Biochemist: What surface of the target does the binder cover?

Structural biologist: A largely acidic patch of loops and helices on a rhodanese domain-containing protein. All structures and binding changes here are computed, not measured.

Biochemist: These are the sequences, with the nanobody numbered sequentially.

Target: MIRAGLAALMLMAGPVAAQGVAEPEGYRGEPYRAPVPETLAGAVVVDAMAAHVLWQGGEVAFVDVLPRAPKPANLPAGTIWREKPRLSIPGAVWLPNTGYERIAPETEAYLRDGLAEVTGGDPGHPVLFFCLEDCWMSWNAAKRALEMGYTEVYWFPDGTDGWDFEDYPLEKVEARAGEPGT

Starting nanobody: QVQLQESGGGLVQAGGSLRLSCTTSGLTFSIFSLSWFRQAPGEEREFVGAIRLKTGKTDYADSVKGRFTISRDNAKNTFYLQMNSLKTEDTAVYYCAARAFIRGLDFERRVYWGQGTQVTVSS

Do the binder mutations Arg52 to Lys and Arg99 to Gln make a weaker or stronger partner?

Structural biologist: Weaker, the prediction says. The binder docks differently. In CDR2, Lys52 trades the target's Asp161 for Glu133 and Asp158. In CDR3, Gln99 loses arginine's salt bridges to the target's Glu133 and Asp134, which probably want a positive partner.

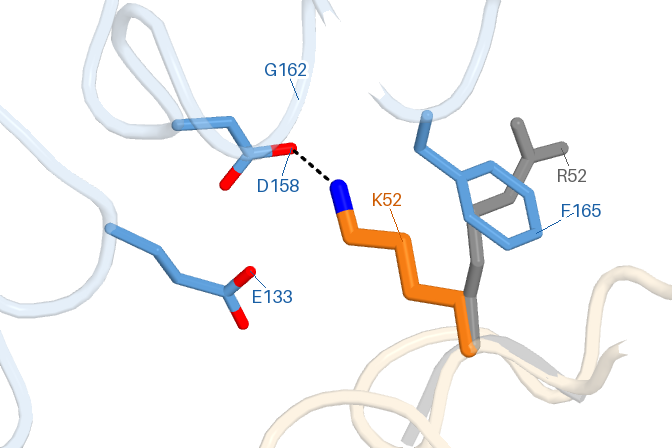
Binder Arg52 to Lys near target Glu133, Asp158 and Phe165, with the old side chain gray, the new orange and target residues blue. These views use one predicted model apiece and draw its polar contacts as dashes; the description keeps to bonds found in a majority of the models.

Biochemist: If the binder carried Arg52 to Glu and Phe107 to Gln, would binding get stronger?

Structural biologist: No, it is predicted to weaken sharply. No reliable complex emerges. Glu52 would face the target's Asp161 with like charge, and CDR3's Phe107 would no longer rest against the target's Asp47.

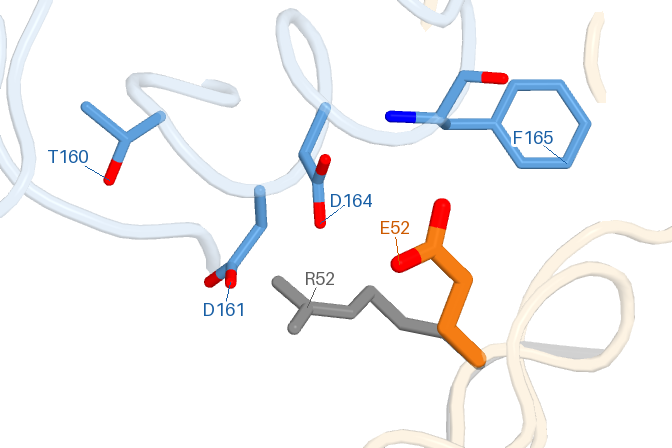
Binder Arg52 to Glu, overlaid on the earlier complex near target Asp161 and Asp164.

Biochemist: Is binding better after Arg52 to Lys and Arg99 to Lys?

Structural biologist: Better, as modelled, and this becomes the parent sequence. Lys52 holds the target's Asp161, while Lys99 bridges its Glu133 and Asp134. Only position 99 differs from the first candidate, suggesting that charge matters there.

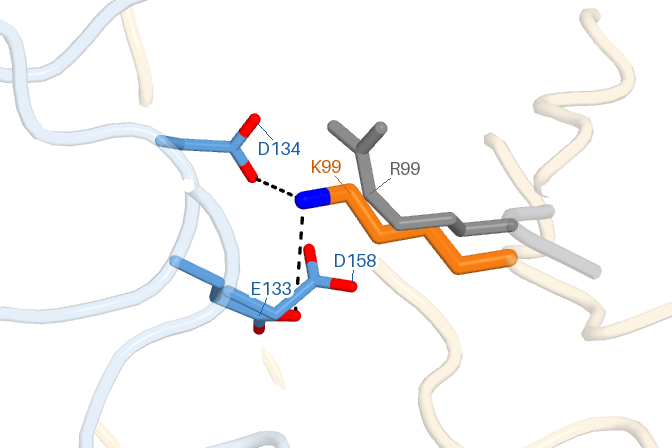
Binder Arg99 to Lys beside target Glu133, Asp134 and Asp158.

Biochemist: Do Phe32 to Pro and Lys52 to Asn weaken or strengthen the pairing?

Structural biologist: They weaken it greatly, in the prediction. The binder shifts. CDR1's Pro32 keeps the target's Phe165 but loses Asp158, and neutral Asn52 gives up the salt bridge to its Asp161.

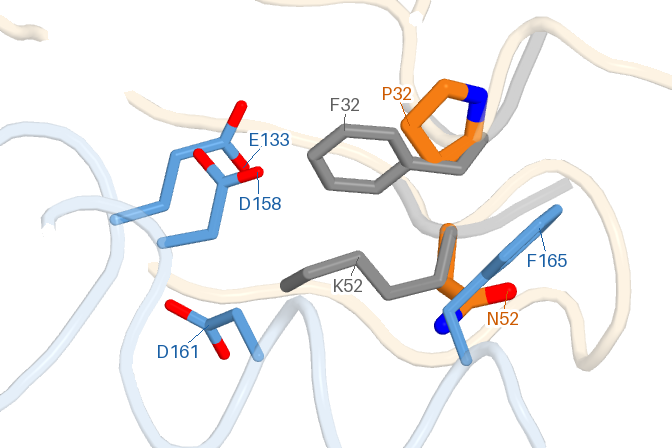
Binder Phe32 to Pro and Lys52 to Asn near target Asp158, Asp161 and Phe165.

Biochemist: Would Arg103 to Val and Phe107 to Trp tighten binding?

Structural biologist: No, predicted binding falls steeply. Both CDR3 positions leave the target's Met49, and the binder settles elsewhere, with bulky Trp107 against the target's Tyr32, Arg33 and Met137. These new contacts apparently cannot replace the original arrangement.

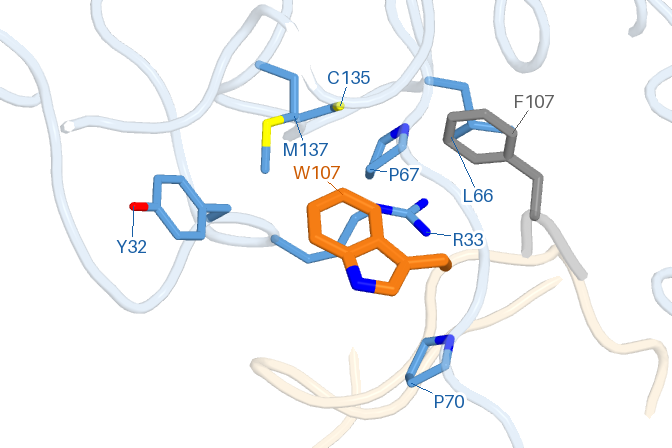
Binder Phe107 to Trp near target Tyr32, Arg33 and Met137, with the old binder overlaid on the new arrangement.

Biochemist: Is binding better with Phe101 to Pro and Ile102 to Arg?

Structural biologist: Yes, by prediction, and both join the parent sequence. In CDR3, Pro101 retains the target's Phe165 but releases Asp158. Where Ile102 had no stable partner, Arg102 lies against the target's Pro157 and grips Asp158 through a salt bridge and a backbone hydrogen bond, plausibly suiting that acid better.

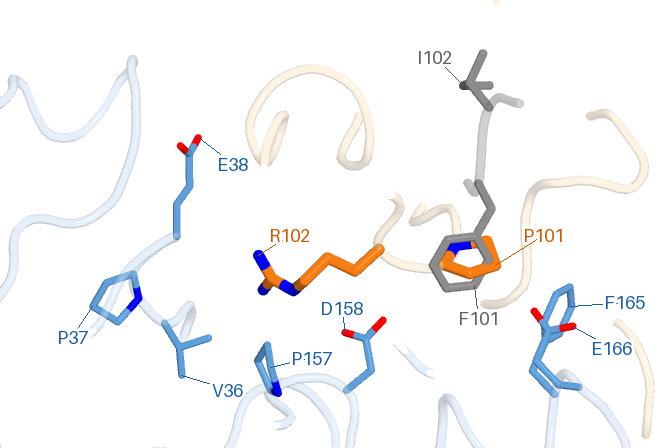
Binder Phe101 to Pro and Ile102 to Arg near target Pro157, Asp158 and Phe165, with the old binder overlaid.

Biochemist: Is the candidate with Lys54 to Arg and Asp59 to Leu weaker or stronger?

Structural biologist: Far weaker, the computation suggests, with no dependable docking. In the parent's CDR2, Lys54 bonds to the target's Phe165 backbone and Asp167, while Asp59 pairs with its Arg33. Leucine cannot form that salt bridge, though either mutation could be responsible.

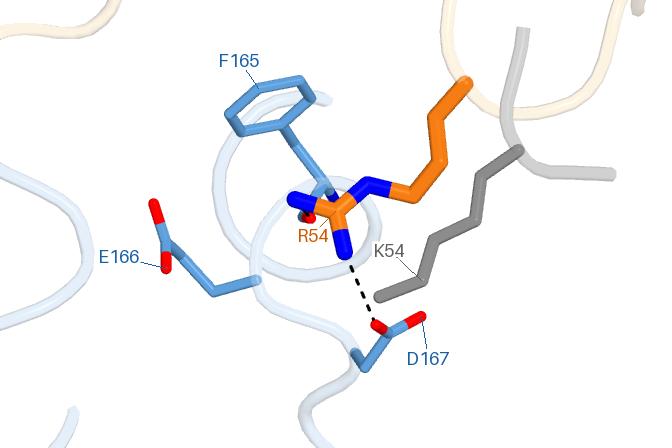
Binder Lys54 to Arg near target Phe165, Glu166 and Asp167.

Biochemist: With Gly104 to Ala and Phe107 to Met, would binding strengthen?

Structural biologist: No, predicted binding stays about the same, so the parent sequence stands. CDR3's Ala104 gains a backbone hydrogen bond to the target's Asp47, and Met107 reaches its Val45, without evident benefit.

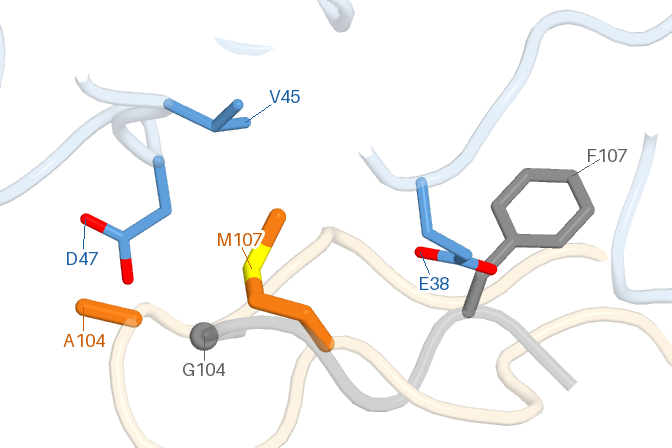
Binder Gly104 to Ala and Phe107 to Met near target Val45 and Asp47, with the old binder overlaid.

Biochemist: Do Phe32 to Met and Phe107 to Lys improve binding, or not?

Structural biologist: They improve predicted binding and are carried forward. Met32 nestles against the target's Glu133 and Phe165, as phenylalanine did, and position 107 still lacks a lasting partner. The binder's Arg110 gains a salt bridge to the target's Glu38, but the mutated residues' own contacts don't explain the gain.

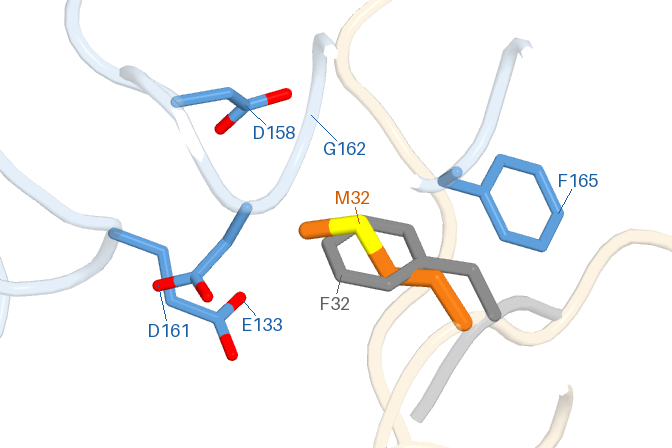
Binder Phe32 to Met near target Glu133 and Phe165.

Biochemist: Do Asp59 to Gly and Pro101 to Leu give a weaker or stronger partner?

Structural biologist: A much weaker one, as predicted, with no trustworthy complex. Glycine cannot pair with the target's Arg33, and leucine replaces the proline against its Phe165. Losing Asp59 again accompanies a collapse, though never as a lone mutation.

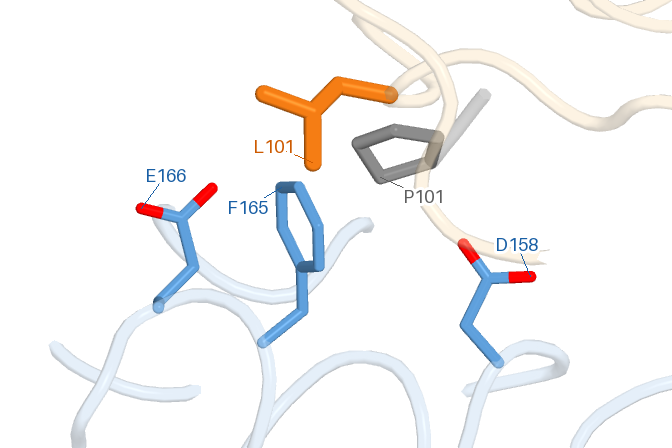
Binder Pro101 to Leu near target Asp158, Phe165 and Glu166.

Biochemist: If the binder had Met32 to Phe and Arg102 to Pro, would it bind more strongly?

Structural biologist: No, modelled binding drops sharply and the binder shifts. Phe32 keeps methionine's partners, but Pro102 loses the target's Pro37, Glu38, Pro157 and Asp158, resting on Asp47 instead. Proline lacks both charge and a backbone NH, making it the likelier cause.

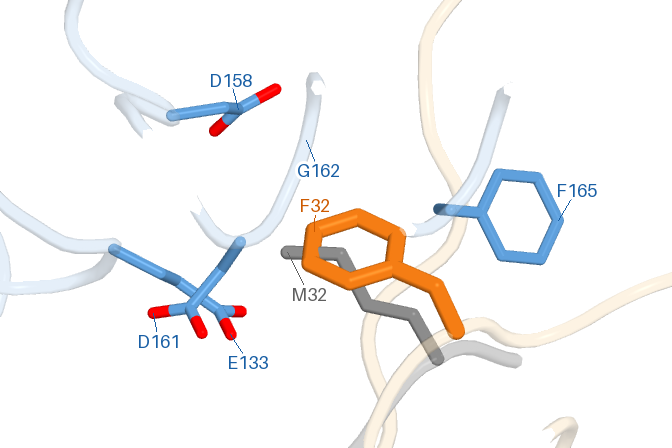
Binder Met32 to Phe near target Glu133 and Phe165.

Biochemist: Is binding better after Thr55 to Asn and Leu105 to Trp?

Structural biologist: Not better; essentially unchanged in the prediction, and neither is kept. CDR2's position 55 only grazes the target's Asp164 either way, and CDR3's position 105 stays unengaged.

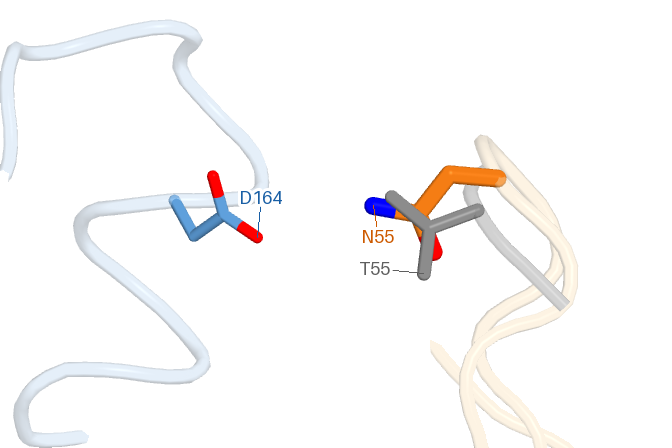
Binder Thr55 to Asn beside target Asp164.

Biochemist: Do Phe29 to Leu and Arg110 to Tyr make it weaker or stronger?

Structural biologist: Stronger, the prediction indicates, giving a new parent sequence. CDR1's position 29 still just brushes the target's Phe165. CDR3's Tyr110 abandons the target's Glu38 to lie against Gln19, which now hydrogen-bonds with the binder's backbone at 108, 110 and 111. That new anchor may outweigh the lost charge pairing.

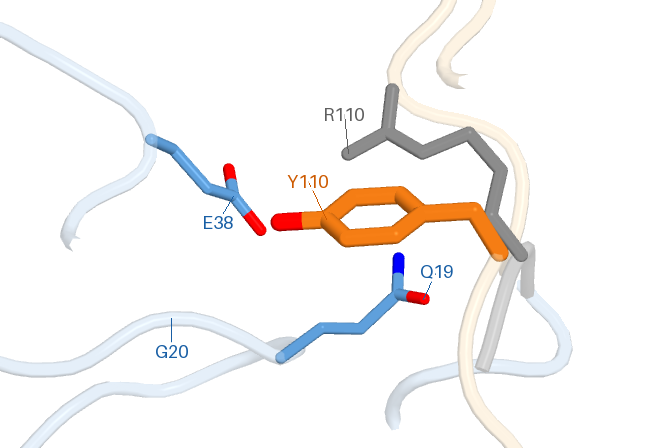
Binder Arg110 to Tyr near target Gln19, Gly20 and Glu38.

Biochemist: Would Ser33 to Ala and Thr55 to Ile strengthen binding?

Structural biologist: No, it is expected to weaken greatly, and no convincing complex forms. Alanine lacks the hydroxyl with which CDR1's Ser33 bonds to the target's Glu133. Thr55 has no firm contact, so I suspect the serine loss, without proof.

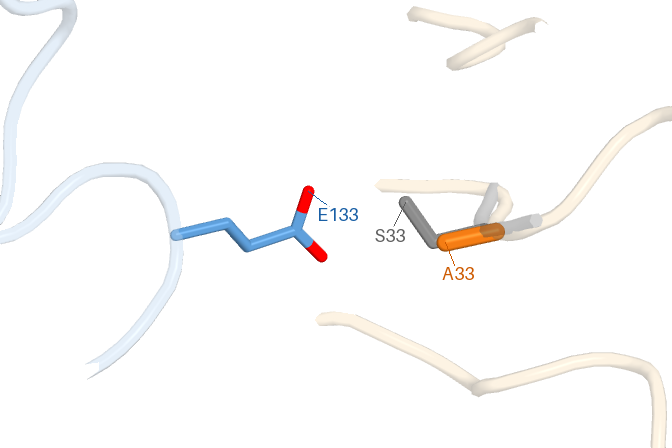
Binder Ser33 to Ala, overlaid on the earlier complex beside target Glu133.

Biochemist: Is binding better with Lys54 to Val and Arg103 to Tyr?

Structural biologist: It is much worse, by prediction. Val54 still touches the target's Phe165 but loses the bonds to that backbone and to Asp167. Tyr103 meets the target's Met49 and reduces a salt bridge with Glu166 to a hydrogen bond. Removing positive charges from this acidic edge probably hurts.

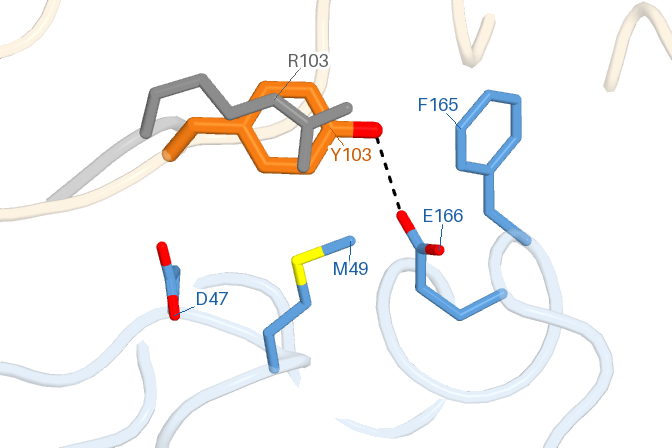
Binder Lys54 to Val's companion mutation, Arg103 to Tyr, near target Met49, Phe165 and Glu166.

Biochemist: Which design comes out best?

Structural biologist: The one carrying Leu29, Met32, Lys52, Lys99, Pro101, Arg102, Lys107 and Tyr110. Its predicted binding is far better than the starting design's, with a confidently modelled interface.

Final nanobody: QVQLQESGGGLVQAGGSLRLSCTTSGLTLSIMSLSWFRQAPGEEREFVGAIKLKTGKTDYADSVKGRFTISRDNAKNTFYLQMNSLKTEDTAVYYCAAKAPRRGLDKERYVYWGQGTQVTVSS

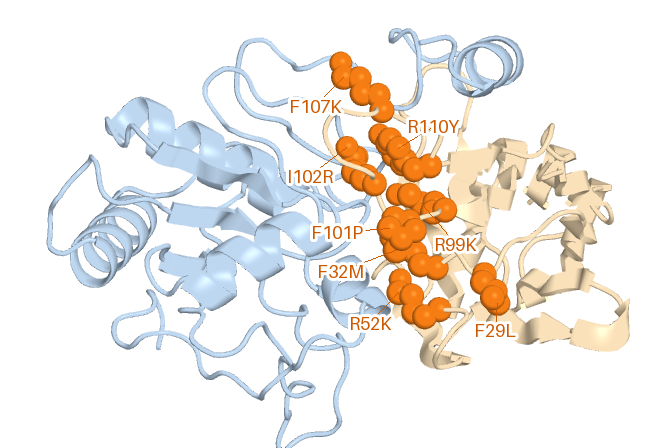
The whole final complex, target pale blue and binder pale orange, with side chains that differ from the start as orange spheres.

Biochemist: What does this target want from a binder?

Structural biologist: The predictions favor positive side chains facing its acids: binder Lys52 at Glu133 and Asp161, Lys54 at Asp167, Lys99 at Glu133 and Asp134, Arg102 at Asp158, and Arg103 at Glu166. They also favor Ser33's hydroxyl at the target's Glu133, Asp59 opposite its Arg33, nonpolar Met32 and Pro101 against its Phe165, and Tyr110 with neighboring backbone at its Gln19. The binder's unchanged framework residues Phe37, Phe47 and Trp113 cover the target's Arg33 to Pro35 stretch.

Avoid neutralizing or reversing those charges, removing the serine hydroxyl, or placing proline at binder position 102. Since the mutations come in pairs, most individual roles remain inferences.